# Reshaping an antibody interface on an ArsR-type protein

A helical glutamine lies at the heart of this site, with leucines, basic side chains and a loop histidine around it. It belongs to the target, an HTH arsR-type domain-containing protein from Exiguobacterium, and the binder is an antibody Fv. All structures and effects here are computed predictions, and none is confirmed by experiment.

Target: MNTDVETVSAYLKLLSDGIRLDMLNRLQEREHCVCDFVNVYGISQPAISRHLKLLRQAHIILERRDRQWIHFRLNPDHSHYALLVTILETLERPSLTEGNMC

Starting Fv: VH: QVQLVQSGAEVKKPGASVKVSCKASGYTFTDYDIHWVRQAPGQGLEWVGWILTEEGLIFYAQKFRGRVTMTRDTSISTAYMELSRLRSDDTAVYYCAREADLDWISDFALDPWGRGTLVTVSS VL: QAVLTQPPSVSGAPGQRVTISCTGSSSNIGAQSYVHWYQQLPGTAPKLLIYENNKRLSGVPDRFSGSKSGTSASLAITGLQAEDEADYYCQSSDSSTFATVFGGGTQLTVL

Backbone model:
């Protein structure tokens, strides 16, 4: 497990955005696509896509393509995955009544 | 045309630092991240790290821990890489490269590349 | 020692087919990471050739193709031409880190 201060600090900074952290909390429950997140947060699709891109480029999340849809999930092989789970366990579970369009 | 223009060649002594610049043009600088890749003479490509141009966060290869700093100035669309405590085996061409503009996820694909900056470290 | 292993050199005659292998591990190529390929002509910067395992960048001839299976990837060049003489690098990301890595490179000689 990588434990150097600079790497962990960069990781925590990526998680520190409120929308990105909430996305990860939701992904802990199930896979989501872009449209799910657009409906939940009510911000533009390019803004949602930028958040997902940052998480994907850092390998915090993974995607799978199913026909024309891209579904996102957490990456359990990430070197800091156990830390992520610990952080998410401090959060309330997300509501399941929104973001239900994929 | 999307271009990355790098600063000129540098000659340094062991123990010094070098700062290489990479000026972007032809696109919105903060829309795409910048990577740094080096190539020692006669050798292969070695990834140094990347900077998220909008947020300024950096990630780098473990071997450069404590020696590399990457910054950017969004007002002039320029990224910088500084490597400190130089050794003779840091002699290389240092490239900046942009996150490729692909359909959805680039996954570290790089396009275009700068022409490279030769850094020579010798006593 | 590169994390992604490529043969140091390959050769072929004009018109023939060559392949360049890229062998990784379960933590990179085997872990859903995409493989990208670059061409580096002598004295120039690398250029993206193939992305996402098998997709050609615009302007790349269709005689270049990529594939990925298990923990390995392959670049195939058919109808080999003199201008294909270059170094070729594979790239894949390590899904356990924030990093990407390149293969050691393969020098293609056109005889």
């Amino acid at each position: 497990m990588n434990t150097d201060v600079e790497t962990v600090s960069a990781y925590l900074k990526l998680l520190s955005d409120g929308i990105r952290l909430d996305m990860l909390n939701r992904l802990q429950e199930r896979e989501h696509c872009v449209c799910d997140f657009v409906n939940v947060y009510g911000i533009s699709q390019p803004a949602i896509s930028r958040h997902l891109k940052l998480l994907r480029q850092a390998h915090i999340i993974l995607e799978r393509r199913d026909r024309q849809w891209i579904h996102f999930r957490l990456n359990p092989d990430h070197s800091h995955y156990a830390l992520l789970v610990t952080i998410l366990e401090t959060l309330e579970r997300p509501s399941l009544t929104e973001g239900n369009m994929c | 045309q999307v271009q990355l223009v790098q600063s000129g060649a540098e000659v340094k002594k062991p123990g010094a630092s070098v700062k290489v610049s990479c000026k972007a043009s032809g696109y919105t600088f903060t829309d795409y991240d910048i990577h740094w890749v080096r190539q020692a003479p006669g050798q292969g490509l070695e990834w140094v790290g990347w900077i998220l141009t909008e947020e300024g966060l950096i990630f780098y290869a473990q071997k450069f821990r404590g020696r590399v700093t990457m910054t950017r100035d969004t007002s002039i669309s320029t990224a910088y890489m500084e490597l400190s405590r130089l050794r003779s085996d840091d002699t290389a061409v240092y490239y900046c490269a942009r996150e490729a503009d692909l359909d959805w996820i680039s996954d570290f694909a790089l396009d275009p590349w700068g022409r490279g900056t030769l850094v020579t470290v010798s006593s | 020692q590169a994390v992604l292993t490529q043969p140091p050199s390959v050769s072929g005659a004009p018109g023939q087919r060559v392949t360049i292998s890229c062998t990784g591990s379960s933590s990179n190529i085997g872990a859903q990471s995409y493989v990208h390929w670059y061409q580096q002509l002598p004295g120039t910067a690398p250029k993206l050739l193939i992305y996402e395992n098998n997709k050609r960048l615009s302007g790349v001839p269709d005689r270049f193709s990529g594939s990925k299976s298990g923990t390995s990837a392959s670049l195939a060049i058919t109808g080999l031409q003199a201008e294909d003489e270059a170094d070729y690098y594979c790239q894949s990301s390590d899904s356990s880190t924030f990093a990407t890595v390149f293969g050691g490179g393969t020098q293609l000689t056109v005889l």

Binder residues are marked HC (heavy chain) or LC (light chain), and unmarked residues belong to the target. Numbering is sequential along each chain and follows no antibody scheme. Each candidate is compared with the working design, the best so far, which is initially the starting Fv.

## HC S106R + LC Y34V

Between the working design and this candidate, neither is the better predicted binder. In CDR-H3, HC S106 hydrogen bonds to Q57, whereas the longer, positive arginine forms a salt bridge with E63. In CDR-L1, valine gives up the hydrogen bond from LC Y34 to that same glutamate. E63 changes partners, which may explain the tie, and neither replacement is kept.

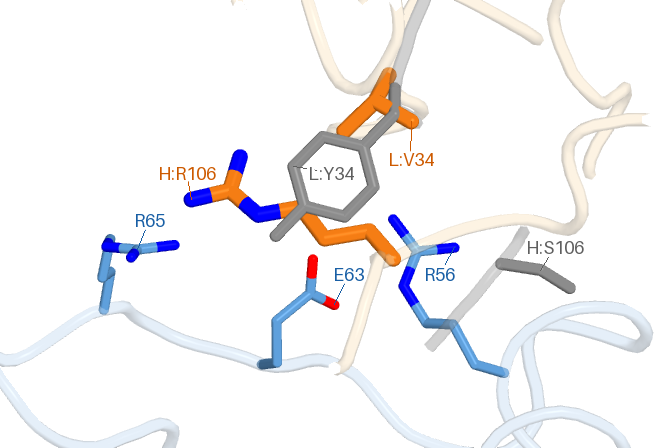
HC S106R + LC Y34V near R56, E63 and R65, with the old binder laid onto the new pose, old side chains gray, new ones orange and target residues blue. Only one of the repeated predictions is pictured each time, with dashes for its possible hydrogen bonds; a bond that most other predictions lack is treated as absent in the text.

## HC F59V + HC F108H

With these replacements, predicted affinity holds steady. The ring of HC F59 in CDR-H2 rests on A10, a contact the smaller valine loses. In CDR-H3, HC F108 lies against Q57 and H59, and histidine retains only Q57. The lost contacts appear dispensable in this pose, and the working design stands.

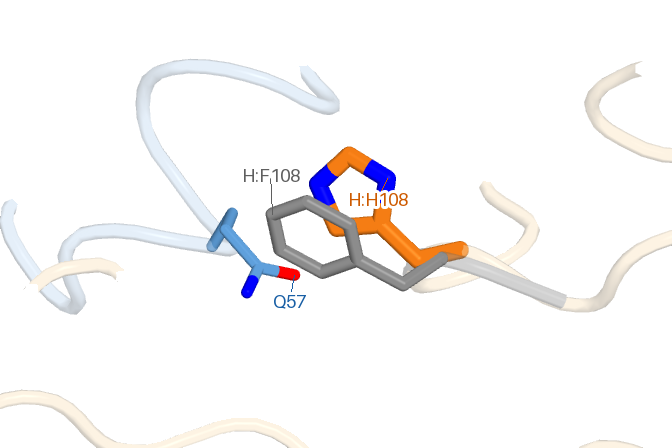
HC F108H beside Q57, with the old binder overlaid on the new pose.

## HC E55D + LC S93T

Against the working design, the computed outcome is a wash. Shortening HC E55 in CDR-H2 by one carbon removes its salt bridge with R20. In CDR-L3, LC S93 grazes H59, and threonine grazes Q57 instead. New packing of HC W104 on V34 and HC I105 on F72 may offset the missing bridge. The pair is set aside.

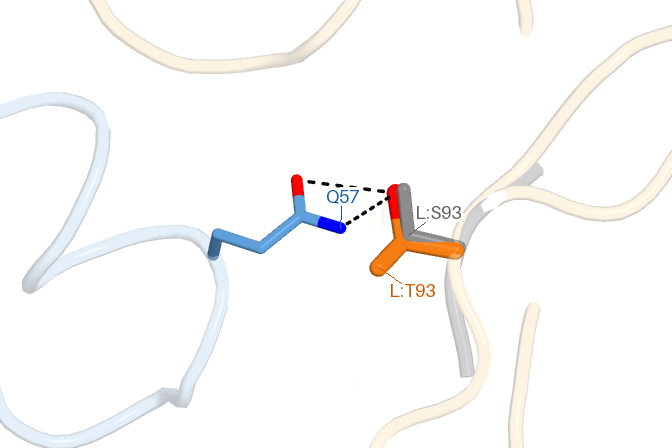
LC S93T beside Q57, with the old binder overlaid on the new pose.

## LC S95I + LC F98L

Neither this candidate nor the working design is expected to bind better. In CDR-L3, LC S95I trades a backbone hydrogen bond to N75 for packing against H59. LC F98 spans T7, Y11, A58, H78 and H80, while leucine reaches only T7 and A58. The isoleucine may compensate, or the ring's wider reach may add little here. Neither is adopted.

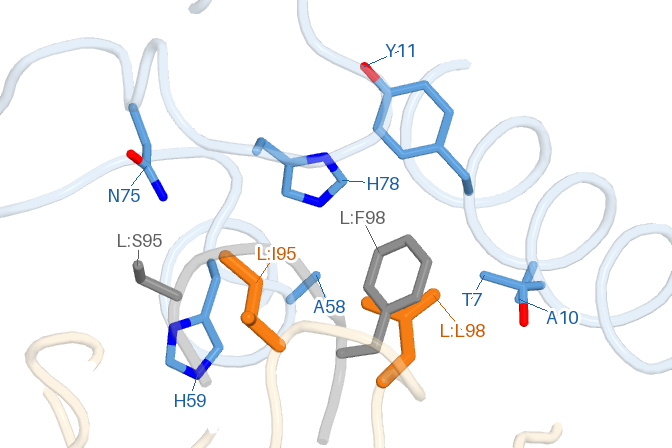
LC S95I + LC F98L among T7, Y11, A58, H59, N75 and H78.

## HC Y32L + HC D107E

Should the binder carry this pair, its modelled affinity stays about level. HC Y32 in CDR-H1 has no stable contact, and leucine only brushes R50. In CDR-H3, HC D107E preserves the salt bridge with R56 and exchanges a backbone hydrogen bond to Q57 for a hydrogen bond to H59. Either acid can evidently reach the arginine. The working design is unchanged.

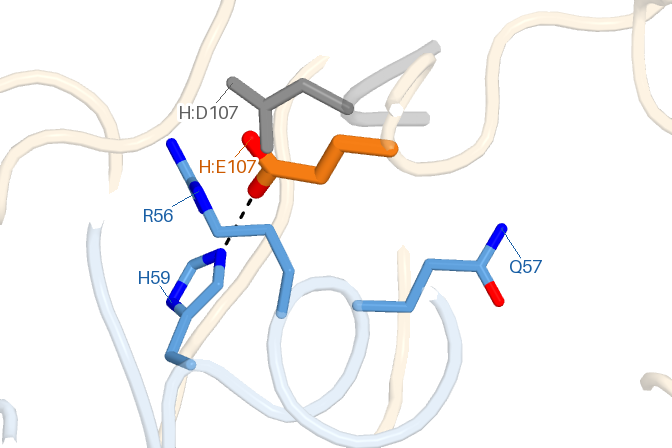
HC D107E with R56, Q57 and H59.

## HC T30Q + LC Q32E

The predicted binding outcome is a draw. Neither residue at HC position 30 in CDR-H1 holds on to the target. LC Q32 in CDR-L1 skims R56 and R73, whereas glutamate makes a backbone hydrogen bond to R56 and a salt bridge with R73. Such charge pairs compete with water, which may be why this one brings no clear benefit. Both replacements are dropped.

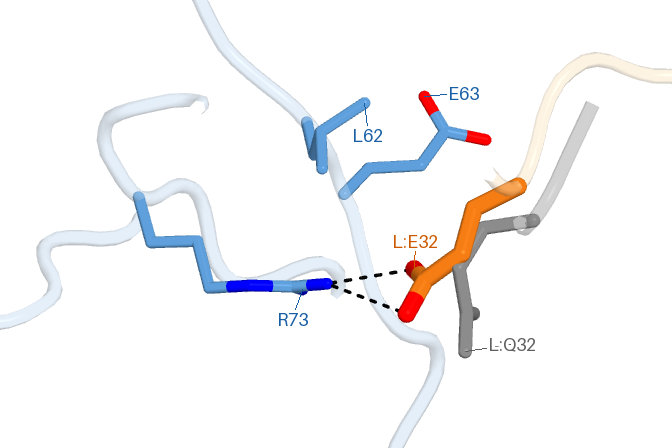
LC Q32E near L62, E63 and R73.

## HC F108H + LC Y34W

Of the two designs, neither emerges as the stronger modelled binder. HC H108 loses the phenylalanine's contact with H59 but stays against Q57 and hydrogen bonds to its backbone. LC Y34W forfeits the hydrogen bond to E63, leaving the larger ring only glancing off R56, E63 and R65. The polar gain and loss may cancel, and neither replacement goes forward.

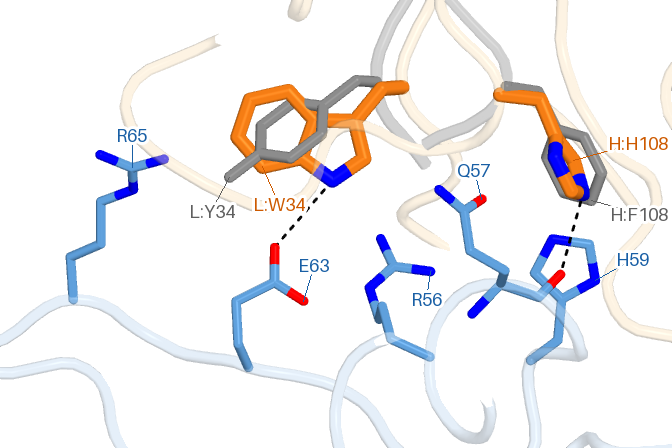
HC F108H + LC Y34W with R56, Q57, H59, E63 and R65.

## LC N28H + LC Q32Y

With this pair in CDR-L1, predicted affinity rises. LC position 28 has no lasting contact before or after. Where LC Q32 only skims R56 and R73, tyrosine settles against L62, a strand leucine whose nonpolar surface suits a ring. Elsewhere, HC R65 gains packing on T3, HC W104 meets K53, and HC D107 hydrogen bonds to H59.

The tyrosine is the more visible change, but the histidine could influence loop shape, so the credit belongs to the pair. Both enter the working design.

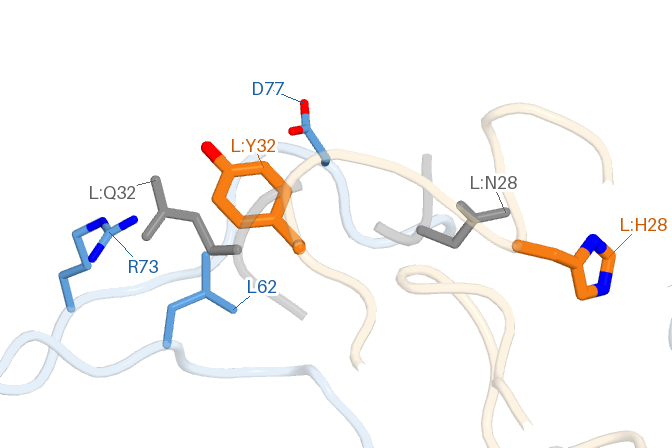
LC N28H + LC Q32Y with L62, R73 and D77.

## HC W104Y + LC S93N

Relative to the updated working design, the computed outcome is a gain. HC W104 in CDR-H3 presses against L52, K53, R56, I70 and F72, while the smaller tyrosine lightly touches K53, R65 and I70. LC S93N replaces a faint touch on H59 with packing against Q57.

The pose also shifts. HC D31 now meets P46, HC D33 lies against R50, and HC W50 reaches L54. In exchange, HC L57 and HC F59 leave L14, and HC Y60 loses a hydrogen bond to E6. The benefit may come from this reseating, though neither replacement is tested alone. Both are carried forward.

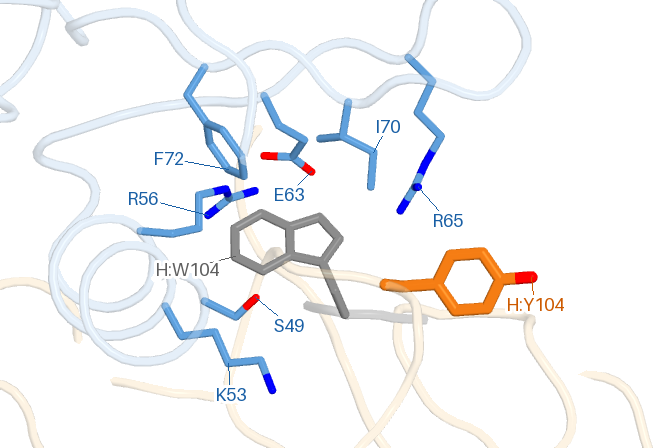
HC W104Y among S49, K53, R56, R65, I70 and F72.

## HC Y32D + HC D107E

Of the two, the working design is the better predicted binder. HC Y32 now brushes P46 and R50, and aspartate loses even that. HC D107 only grazes R56 and Q57, whereas glutamate bridges to R56 and rests on Q57. However, the salt bridge from HC E99 to K53 disappears, along with packing on E6 and S49. These losses may outweigh the glutamate's new contacts, and the pair is discarded.

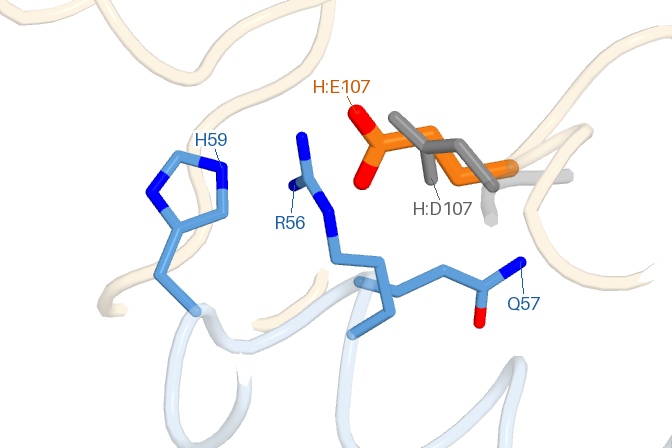
HC D107E beside R56, Q57 and H59.

## HC Y32L + LC F98N

Should the binder carry these replacements, its affinity is expected to fall. HC Y32L keeps a slight touch on R50 and gives up P46. LC F98 now nestles among L14, L54, Q57 and A58, a largely nonpolar patch that the small, polar asparagine scarcely engages. Heavy-chain packing on P46 and R50 also goes, as does the bridge from HC E55 to R50. Uncovering the patch is a plausible cause, though the two replacements cannot be separated. Neither is kept.

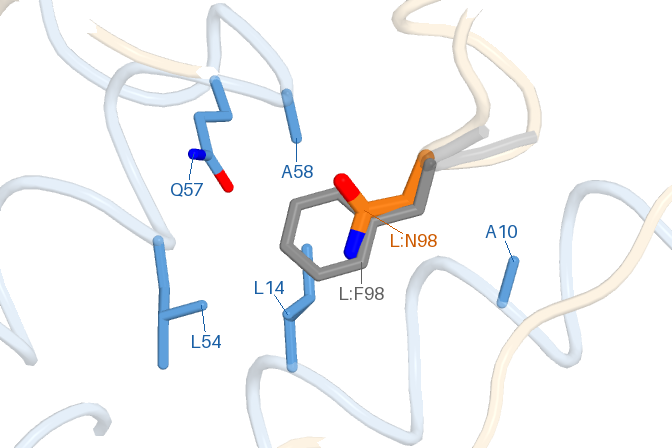
LC F98N with A10, L14, L54, Q57 and A58.

## LC Y32N + LC Y34F

The modelled outcome against the working design is a wash. LC Y32 covers H59 and L62 and makes a backbone hydrogen bond to R56, while asparagine offers only a backbone hydrogen bond to H59. Lacking the hydroxyl, LC F34 lets go of E63 but stays on R56. The tie suggests that the ring at LC position 32 is not essential in this pose. Both tyrosines remain in the working design.

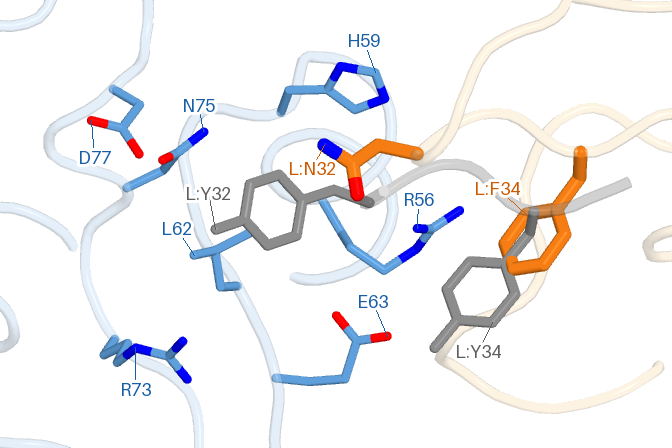
LC Y32N + LC Y34F near R56, H59, L62 and E63.

## HC Y104E + LC T97Y

The working design is predicted to bind better than this candidate. HC Y104E turns light touches on K53, R65 and I70 into packing on I70 alone. In CDR-L3, LC T97 skims T7 and A10, and tyrosine lies against T7. Farther away, HC D31, HC D33 and HC L57 lose their packing on P46, R50 and K13, respectively. The added charge or bulk may tilt the heavy chain away from these helical residues. The pair is dropped.

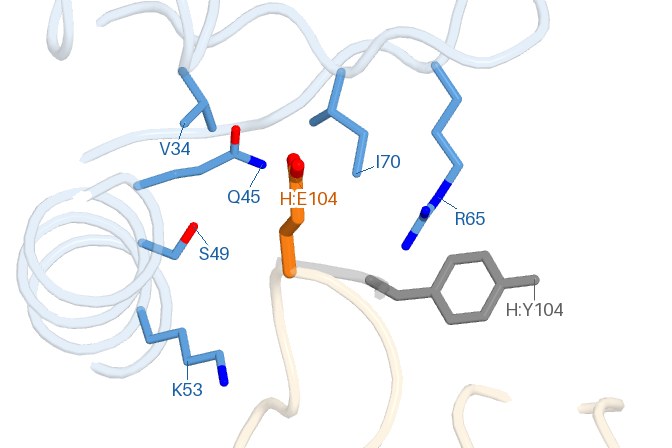
HC Y104E among V34, Q45, S49, K53, R65 and I70.

## LC Y34R + LC S96Y

With these replacements, computed affinity holds steady. Arginine converts the hydrogen bond between LC Y34 and E63 into a salt bridge, but it also lies against the positive R56, so attraction and repulsion may balance. In CDR-L3, LC S96 grazes T7 and A10, and tyrosine grazes only T7. The working design stays as it is.

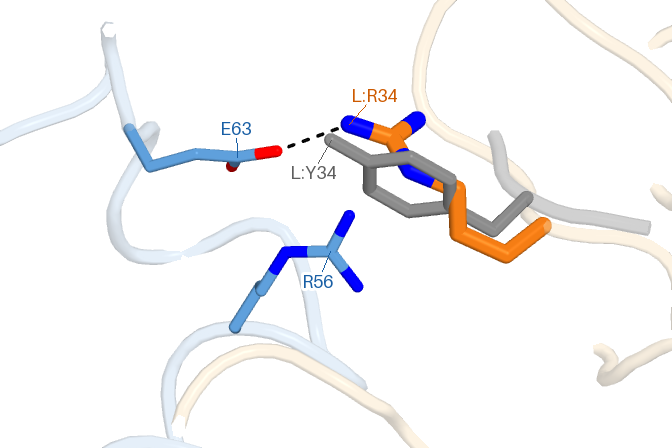
LC Y34R with R56 and E63.

## HC W50F + LC T97S

The predicted outcome, set against the working design, is a gain. HC W50 in CDR-H2 contacts L54 and Q57, and the more compact phenylalanine keeps only the leucine, a natural nonpolar partner. LC T97S retains a faint touch on T7 and leaves A10.

Around them, HC Y104 gains packing on V34 and LC Y32 hydrogen bonds to D77, while HC I105 comes off S49 and K53 and LC N93 comes off Q57. Smaller side chains may let the loops settle, but the contacts do not clearly explain the gain. Both replacements are kept.

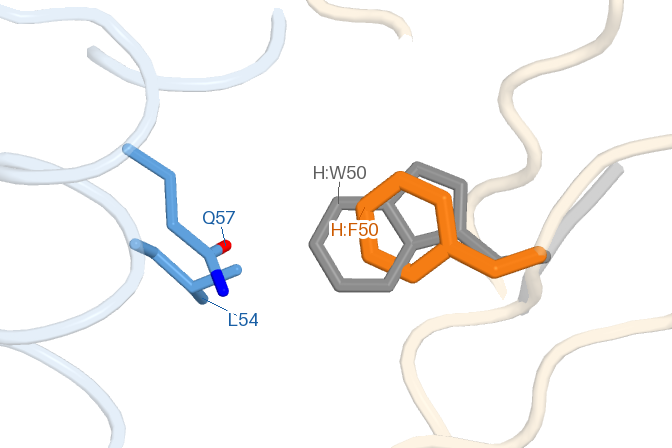
HC W50F beside L54 and Q57.

## HC I105F + LC F98I

Of the two, the better modelled binder is the working design. In CDR-H3, HC I105 rests on E63 and F72, and phenylalanine extends this to R65 and I70. LC F98I keeps L14 and A58 but trades Q57 for A10. Packing of HC D33 on R50 and LC Y32 on H59 is lost, so wider local contact may come at the expense of fit elsewhere. Neither replacement is adopted.

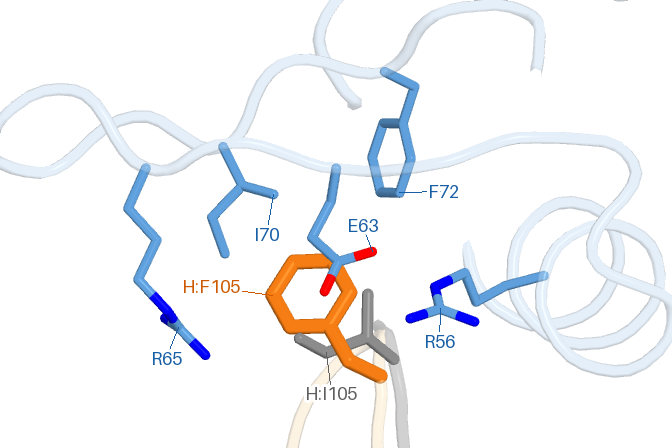
HC I105F with R56, E63, R65, I70 and F72.

## The resulting design

The best design overall carries HC W50F + HC W104Y + LC N28H + LC Q32Y + LC S93N + LC T97S. Its predicted binding is far better than that of the starting Fv, and its interface is modelled with moderate confidence.

Final Fv: VH: QVQLVQSGAEVKKPGASVKVSCKASGYTFTDYDIHWVRQAPGQGLEWVGFILTEEGLIFYAQKFRGRVTMTRDTSISTAYMELSRLRSDDTAVYYCAREADLDYISDFALDPWGRGTLVTVSS VL: QAVLTQPPSVSGAPGQRVTISCTGSSSHIGAYSYVHWYQQLPGTAPKLLIYENNKRLSGVPDRFSGSKSGTSASLAITGLQAEDEADYYCQSNDSSSFATVFGGGTQLTVL

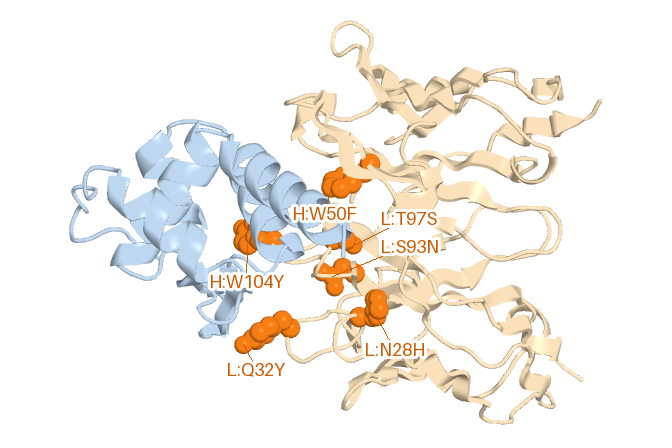
The whole final complex, with the target pale blue, the binder pale orange and side chains that differ from the start as orange spheres.

## What this target wants

The predictions favor nonpolar side chains over the target's helices. HC F50 and HC L52 cover L54, HC F59 lies across A10, K13 and L14, and LC F98 meets L14, Q57 and A58. The central glutamine, Q57, also takes packing from HC D107 and HC F108 and a hydrogen bond from HC E99.

Acids answer the surrounding positive charges. HC D33, HC E54 and HC E55 pair with R50, HC E99 with K53, and HC D103 with R65. Every predicted loss disturbs either the packing of HC D33 on R50 or the bridge from HC E99 to K53, so both seem worth preserving.

Because replacements come in pairs, the preferences are for combinations: tyrosine at LC 32 with histidine at LC 28, tyrosine at HC 104 with asparagine at LC 93, and phenylalanine at HC 50 with serine at LC 97. Two of these put a smaller ring in place of tryptophan. LC position 34 tolerates varied side chains, and candidates adding salt bridges to E63 or R73 bring no predicted gain.

In the shifted pose, the predictions disfavor the pairs that replace HC Y32 or LC F98, or that combine an acid at HC 104 with a bulky ring at LC 97. They favor moderately sized aromatics that leave the heavy chain seated against the basic helix.